How does a small protein grip a surface where greasy side chains lie scattered among charges of both signs? It has to cover the nonpolar patches without stripping water from a charge and leaving it unpaired. That is the problem posed by our target, a bacterial methyltransferase domain-containing protein.

Here is the target sequence, possibly one domain of the protein: MSAQTPQQIVEGQRQDWNRVAGGWEKWDRFFDEQMAFLNHRLVADARLRSGMRVLDLGSGTGYPALLGAQTVGPNGSVIGLDLAEQMLAVARRKATALGLANVTFRTGDVTALPFDTNSFDAVTSRFCLMFLPEIPRAAAEIVRVLMPGSWVAAAIWSAPEKNPSIGLSMEAIKKVVELPPPDPTAPGIFRLAKPGDLAGMLQQAGLVDVTDQEFLAEWSYASADEYYTSLLEIAAPIQNLMATLSANHIQEVRRLITQAAIPFQRGNRITFPIAIRMVAARKPL

And here is the starting minibinder, 86 residues long: MLELVLRALRRLLRLAERLLEEFLRRKGIPRSDADITVWIEYRPFDEEADDEDSFSIQIFVYVDYEDDRYFLYLSRRSGRVQIYVR

Folding the sequences together gives this model.
């Protein structure tokens, strides 16, 4: 009854990401620091080298596209693609501040890439593909636009129990209101969390030499209150759910989230484990 | 703060150099034939704090040899060192 078409999903996501762009800009230094390892890993897995033409999918506020532009140098180029113009506005300001002339940010749909076959020497994607309504269609487009022999590297979230900083909010909300059972095939932050899911889709699209590895790291907040505040400012799905709650329910959700974060206190900070799946694959010759 | 940061950086760089040397030896890559790129990222968490938990240092080493690229990652954060070699 409430199933959405792919077009409805994409439009909703466009609006949501535009709405949270200001939060992502506010927390930019925090996320740049905490995700530097991931940006470098994607650059390495996609085999970026001087002079390459790179496509970055779901660029958001600019990474890894900006690192990619620095890596490929002035004789190479990066195109960053995202649905949300307000996210790309942040990315463009960062490119200007870094003095980068070889990166361009465009709006676009990853499932229908506005580029010719064999146009790119590498594709990167950080926390994008799990949100797509038609992931196999995006995989086919990635294959199409890659040069033969070239690589795609993607990062997606592992299982929610390994990523408590993400999952605690939904657990808290469930204690306050009834939510429908999750649809494991619907777009969402954990849609591709099962080992082998994305790798299998890339293989089925014709990519080879596929790797799928779990990478474990941490990220930390100055306090449980900082964690809660950042969550409400960057996570559109949580904002959407909280907007349906009474003031009393909102207070209870806040209490539950901040209370659930306390077991992760280490010294004077809240430190969460995070787990990411790193998937890379190559277009055959 | 600067002295503390520099001491932590020197320790992490020495570890990175040892790991790179061992990696190259195991792979049979002559160091003179490898193109080594090092990125260092420093992030203070609390500019007023003066302890090792108030910042992070991350070192990323790309090793290019012939048509292959390898990646070493070392991080010093909150008293922990993480190492990854691909």
């Amino acid at each position: 009854m409430s199933a959405q078409t792919p077009q409805q999903i994409v439009e909703g996501q466009r609006q949501d990401w535009n709405r949270v762009a200001g939060g992502w800009e506010k927390w930019d230094r925090f996320f740049d620091e905490q995700m530097a390892f991931l940006n470098h890993r994607l650059v390495a897995d996609a085999r970026l080298r001087s002079g390459m033409r790179v496509l970055d999918l779901g660029s958001g506020t600019g990474y890894p596209a900006l690192l990619g532009a620095q890596t490929v140098g002035p004789n190479g180029s990066v195109i960053g693609l995202d649905l949300a113009e307000q996210m790309l506005a942040v990315a463009r300001r960062k490119a200007t501040a870094l003095g980068l002339a070889n990166v361009t940010f465009r709006t676009g749909d990853v499932t229908a890439l506005p580029f010719d076959t064999n146009s790119f020497d590498a594709v990167t994607s950080r926390f994008c593909l799990m949100f797509l309504p038609e992931i196999p269609r995006a995989a086919a487009e990635i294959v199409r636009v890659l040069m033969p022999g070239s690589w795609v590297a993607a990062a997606i979230w592992s299982a929610p129990e390994k990523n408590p900083s993400i999952g605690l909010s939904m657990e808290a909300i469930k204690k306050v209101v009834e939510l429908p059972p999750p649809d494991p095939t619907a777009p969402g932050i954990f849609r591709l969390a099962k080992p082998g899911d994305l790798a299998g889709m890339l293989q089925q699209a014709g990519l080879v030499d596929v790797t799928d590895q779990e990478f474990l790291a941490e990220w930390s907040y100055a306090s449980a209150d900082e964690y809660y505040t950042s969550l409400l400012e960057i996570a559109a799905p949580i904002q959407n759910l909280m907007a349906t709650l009474s003031a009393n329910h909102i207070q209870e959700v806040r209490r539950l989230i901040t209370q659930a974060a306390i077991p992760f206190q280490r010294g004077n900070r809240i430190t969460f484990p995070i787990a990411i799946r790193m998937v890379a694959a190559r277009k055959p010759l | 703060m600067l002295e503390l940061v520099l001491r932590a950086l020197r320790r992490l760089l020495r570890l990175a150099e040892r790991l790179l040397e061992e990696f190259l030896r195991r792979k049979g890559i002559p160091r003179s034939d490898a193109d080594i790129t090092v990125w260092i990222e420093y992030r203070p968490f609390d500019e007023e704090a003066d302890d090792e938990d108030s910042f992070s240092i991350q070192i990323f080493v790309y090793v290019d040899y012939e048509d292959d690229r390898y990646f070493l990652y070392l991080s010093r954060r909150s008293g922990r060192v993480q190492i990854y070699v691909r």

Every structure and outcome here is a prediction, with no measured affinity behind it.

The binder lays four strands across a target helix bearing Glu33, Phe37, His40 and Arg41. The target's Arg47 and Arg49 flank the site at one edge, and its Glu218, Ser220 and Arg269 at another. We compare each mutant with the parent, meaning the best design so far.

We begin with aspartate in place of Phe45, a binder loop residue that rests against the target's Glu33 and Arg269. The substitution is predicted to be damaging, and we keep the parent. The mutant cannot be placed on the target with confidence, so we can only suspect that a carboxylate is unwelcome so near Glu33.

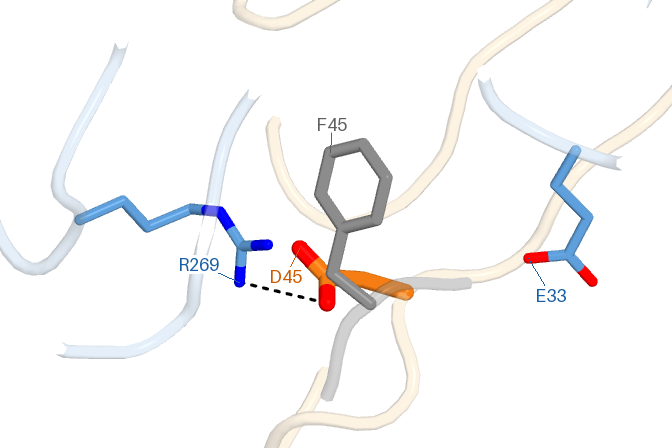
Aspartate in place of Phe45, with the old side chain in gray, the new one in orange, and the target's Glu33 and Arg269 in blue. In every panel, a dashed line is a polar contact in that particular model; the description keeps to bonds found in a majority of the models.

Now consider phenylalanine in place of Ser78, a loop residue that only grazes the target's Arg266. Predicted affinity is higher, and this mutant becomes the parent. The ring lies against the target's Glu218 and Ser220, while the binder's Tyr62 and Arg69 gain contact with the target's Ala44 and Arg47, respectively. The larger side chain probably covers surface that serine cannot reach; even polar residues offer carbon atoms to pack against.

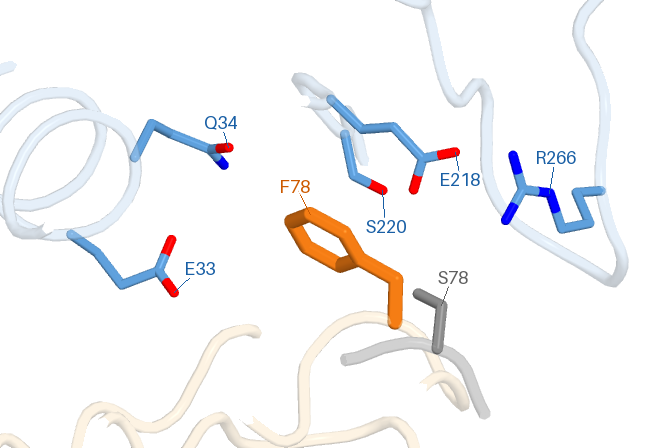
Phenylalanine in place of Ser78, with the target's Glu33, Gln34, Glu218, Ser220 and Arg266.

The next mutant has glutamate in place of Tyr73, whose ring, on the third strand, meets the target's Phe37. Predicted affinity is lower, so tyrosine stays. Glutamate hardly reaches Phe37, and the binder also loses hydrogen bonds to the target's Gln34 and Arg41. A charged group is presumably a poor substitute for a ring beside an aromatic patch.

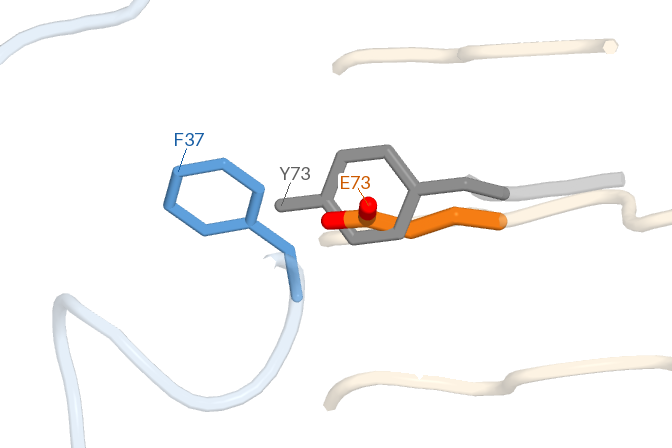
Glutamate in place of Tyr73, beside the target's Phe37.

On the first strand, we try tyrosine in place of Arg43, which forms a salt bridge with the target's Asp32 and leans on its Glu33. This is predicted to be strongly advantageous, and we carry it forward. Tyrosine packs against the target's Asp32, Glu33 and Ala36 and hydrogen-bonds to the Asp32 backbone. The binder's Gln58 and Arg77 add hydrogen bonds to the target's Glu33 and Glu218 backbone, respectively. A ring that both covers the helix and anchors its hydroxyl seems worth more than a salt bridge competing with water.

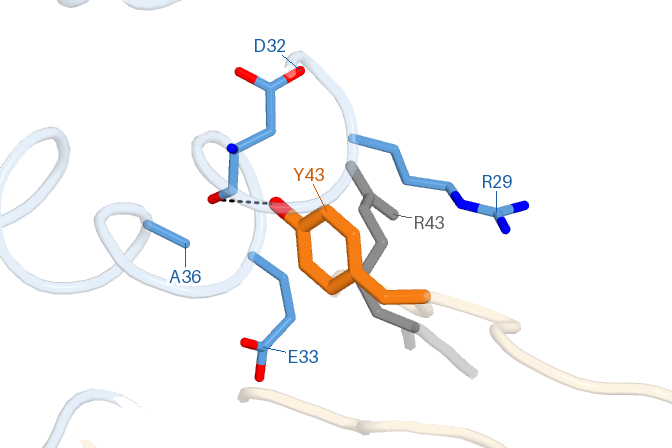
Tyrosine in place of Arg43, with the target's Arg29, Asp32, Glu33 and Ala36.

In this new parent we revisit aspartate in place of Phe45, where the ring now touches just the target's Glu33. Predicted affinity is again lower, and the substitution is dropped. Aspartate finds no lasting partner, the binder's Tyr43 loses its hydrogen bond, and its Ser56 and Gln58 lose contacts with Glu33. Repulsion from this acidic stretch of the target may unsettle the neighborhood.

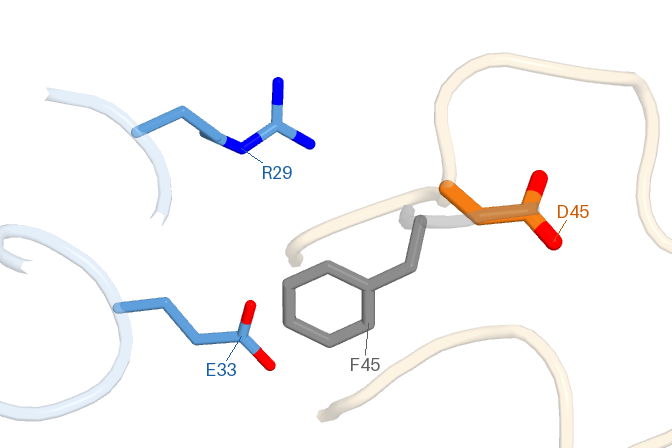
Aspartate in place of Phe45, with the target's Arg29 and Glu33.

What about leucine in place of Phe71, which extends from the third strand onto the target's His40, Arg41 and Ala44? It is predicted to be advantageous, giving us a new parent. Leucine keeps His40 and Arg41 and trades Ala44 for the target's Phe37. Nearby, the backbones of the binder's Glu66 and Asp68 hydrogen-bond to the target's Arg49, and Asp68 pairs with the target's Arg47. Perhaps the smaller hydrophobic side chain lets this edge of the sheet settle more comfortably.

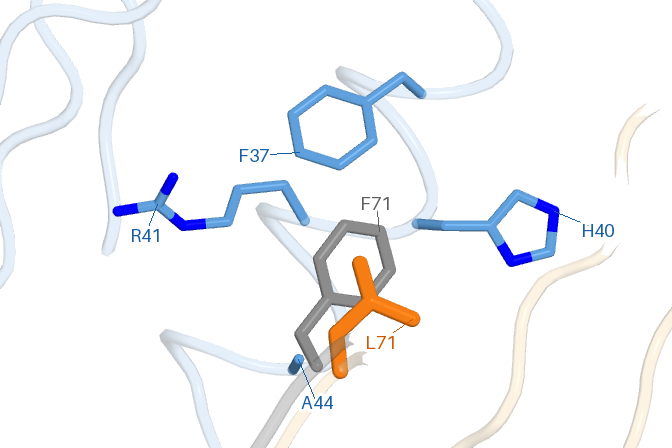
Leucine in place of Phe71, among the target's Phe37, His40, Arg41 and Ala44.

Next comes glutamine in place of Glu66, the loop residue whose backbone bonds to the target's Arg49. Predicted affinity is about the same, and the parent stands. The hydrogen bond survives, as we might expect when it does not involve the altered side chain.

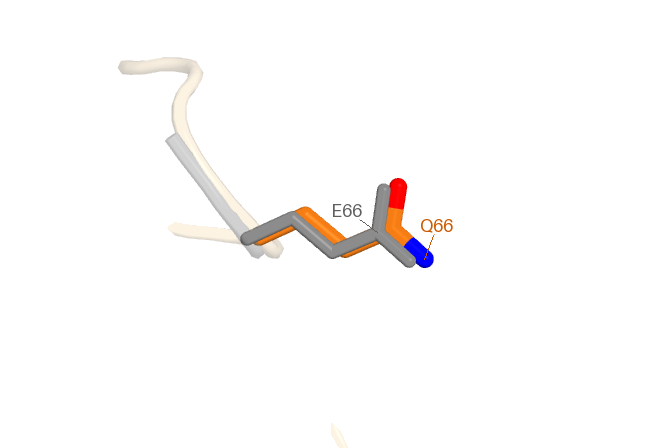
Glutamine in place of Glu66, with no target residue near enough to show.

On the third strand, take glutamate in place of Asp68, which has a salt bridge to the target's Arg47 and a backbone hydrogen bond to its Arg49. The substitution is predicted to be tolerated, without gain, and is not kept. Both interactions persist, suggesting that either length of acid will serve.

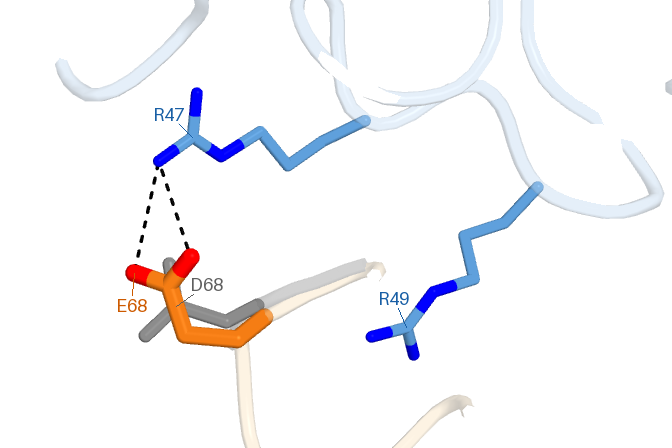
Glutamate in place of Asp68, with the target's Arg47 and Arg49.

Now we put proline in place of Phe45, whose ring still rests on the target's Glu33. Predicted affinity hardly moves, so phenylalanine remains. Proline just brushes the target's Arg29, and some neighboring contacts with Glu33 disappear. The ring looks dispensable in this parent, which suggests that the trouble with aspartate lies in its charge.

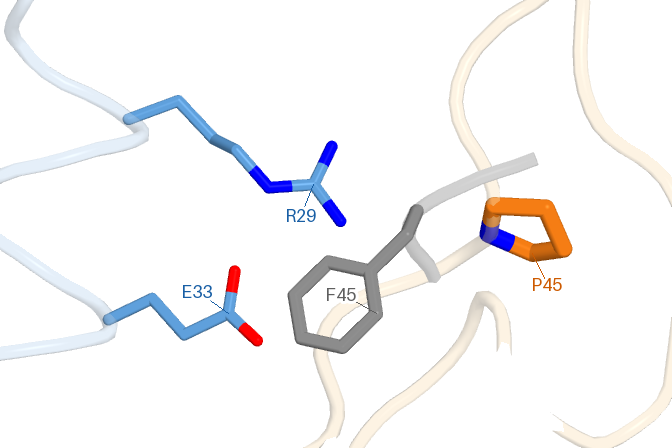
Proline in place of Phe45, with the target's Arg29 and Glu33.

The next mutant combines methionine in place of Arg69 with aspartate in place of Arg86. On the third strand, Arg69 touches the target's Ala44 and Arg47 and bonds to its Leu48 backbone, close to its Arg49. At the binder's terminus, Arg86 pairs with the target's Asp45, close to its Arg41 and Arg47. Together the substitutions give higher predicted affinity, and both enter the parent.

Methionine lies along the target's Ala44, Arg47 and Arg49, and the new aspartate forms a salt bridge with its Arg41. The binder's Gln82 gains a hydrogen bond to the target's Glu218, though hydrogen bonds to Arg49 and Arg41 are lost elsewhere. Relief of repulsion between positive charges is a plausible reason, but we cannot credit either substitution alone.

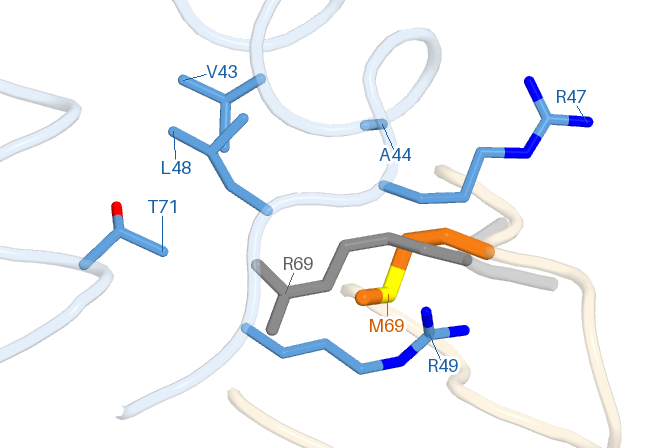
Methionine in place of Arg69, with target residues including Ala44, Arg47, Leu48 and Arg49.

Back on the first strand, we have glutamine in place of Pro44, which touches the target's Arg29 and hydrogen-bonds to it through the backbone. The prediction is neutral, and proline stays. Glutamine makes no consistent contact, so this attachment to Arg29 probably contributes little.

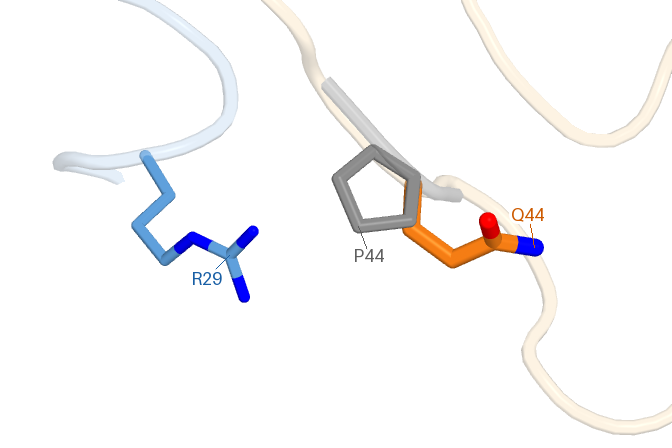
Glutamine in place of Pro44, with the target's Arg29.

Consider lysine in place of Arg80, a fourth-strand residue that pairs with the target's Glu218 while lying against its Arg266. This is predicted to be tolerated, with no advantage over the parent, which we keep. The binder's Gln82 loses its hydrogen bond, but lysine preserves both the salt bridge and the nearby like charge, so the electrostatic balance is presumably similar.

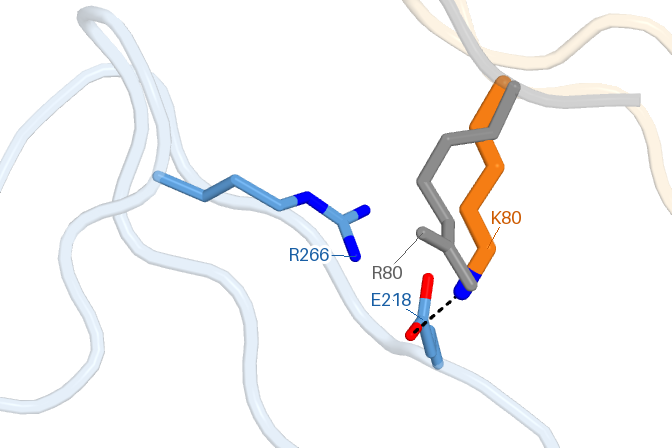
Lysine in place of Arg80, with the target's Glu218 and Arg266.

On the second strand, we try serine in place of Phe60, which covers the target's Ala36, Phe37 and His40. Predicted affinity is essentially unchanged, and the parent is retained. Serine touches only His40, against which the binder's Glu41 now also packs. The contacts do not readily explain why losing so central a ring costs so little.

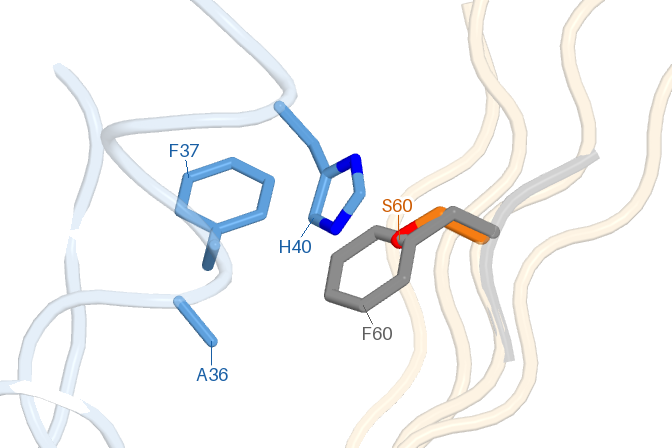
Serine in place of Phe60, with the target's Ala36, Phe37 and His40.

Farther along that strand comes asparagine in place of Tyr62, which hydrogen-bonds to the target's His40 and packs against it, Val43 and Ala44. The mutant is predicted to bind about as well as the parent and is set aside. Asparagine scarcely reaches Ala44, while the binder's Phe45 picks up the target's Arg29. A residue can look well connected and still be replaceable.

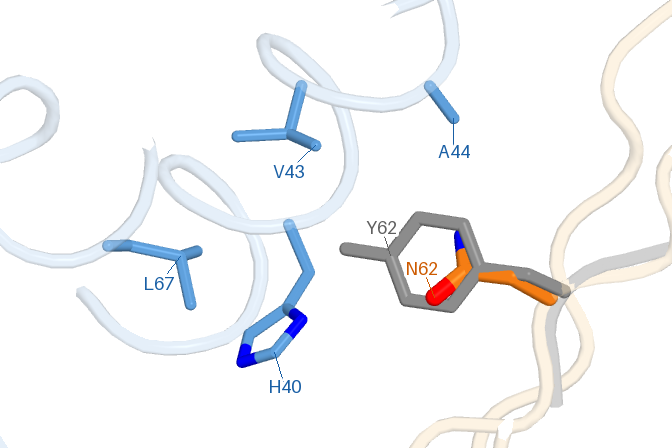
Asparagine in place of Tyr62, with the target's His40, Val43, Ala44 and Leu67.

What happens with lysine in place of Trp39, the first-strand residue lying on the target's His40, Leu67 and Gln70? Predicted affinity stays level, and we keep tryptophan. Lysine holds on to His40 and hydrogen-bonds to the target's Thr71, which may offset the lost packing.

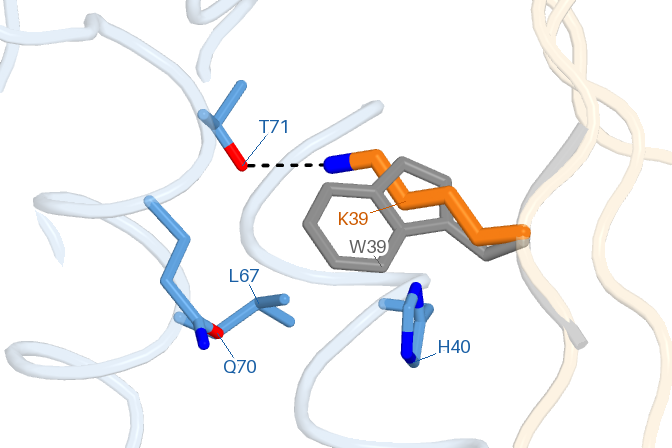
Lysine in place of Trp39, with the target's His40, Leu67, Gln70 and Thr71.

Another mutant pairs arginine in place of Glu22, on the binder's helix, with glycine in place of Glu66, in a loop. Neither glutamate has a persistent target contact in this parent. The pair is predicted to be neutral and is not adopted. Arginine finds no partner and glycine only skims the target's Arg49, consistent with both positions lying outside the main interface.

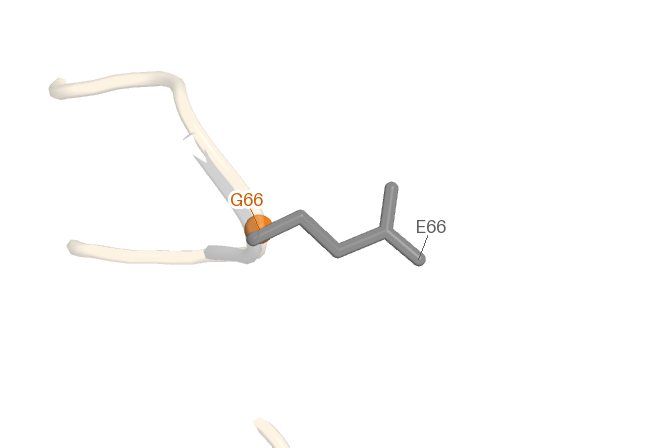
Glycine in place of Glu66, with no target residue close enough to appear.

Now take arginine in place of Phe60 together with tryptophan in place of Phe78. The first ring covers the target's Ala36, Phe37 and His40, and the second now meets its Glu33, Ser220 and Arg269. The combination is predicted to be severely damaging, and the parent stands. Arginine loses Ala36, tryptophan loses Glu33, and the binder's Tyr84 comes away from Phe37. Since serine is tolerated at position 60, the missing ring is an unlikely explanation. A buried positive charge or an oversized tryptophan could be responsible, and this mutant cannot separate them.

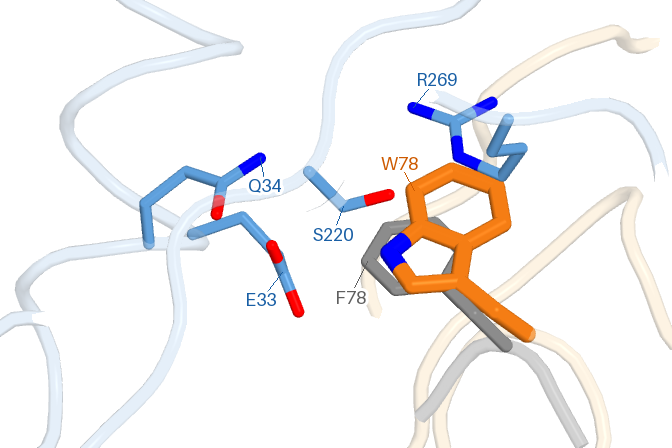
Tryptophan in place of Phe78, with the target's Glu33, Gln34, Ser220 and Arg269.

The best design of the series therefore carries Tyr43, Met69, Leu71, Phe78 and Asp86. Its interface is modeled with confidence, and its predicted affinity is far higher than that of the start.

Here is its sequence: MLELVLRALRRLLRLAERLLEEFLRRKGIPRSDADITVWIEYYPFDEEADDEDSFSIQIFVYVDYEDDMYLLYLSRRFGRVQIYVD

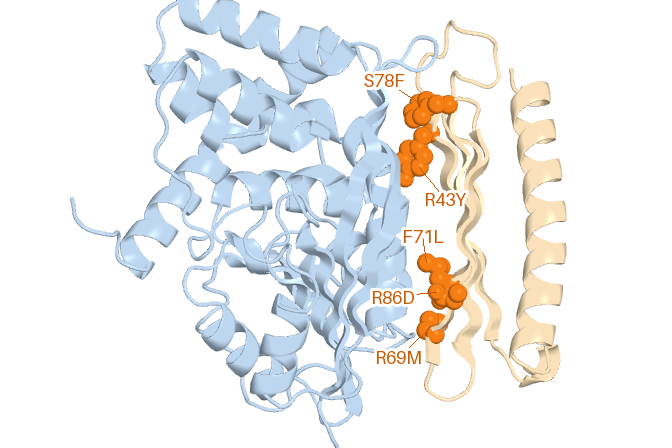
The whole final complex, with the target in pale blue, the binder in pale orange, and side chains that differ from the start as orange spheres.

So what does this target want? The predictions favor a sheet that covers its helix with well-fitted, uncharged side chains: tyrosine at binder position 43 to pack and hydrogen-bond at the target's Asp32, leucine at 71 against its His40 and Arg41, and tyrosine at 73 on its Phe37. They also favor phenylalanine at 78, reaching toward the target's Ser220 and Arg269. Along the target's arginine-rich edge, they prefer nonpolar methionine at 69 together with an acid at 86 over arginines at both. Binder positions 39, 44, 60, 62, 66, 68 and 80 each accept a substitution, though we do not know that they would accept them all at once.

The predictions argue against an acid at binder position 45, beside the target's Glu33, or at 73, over its Phe37, and most strongly against combining arginine at 60 with tryptophan at 78.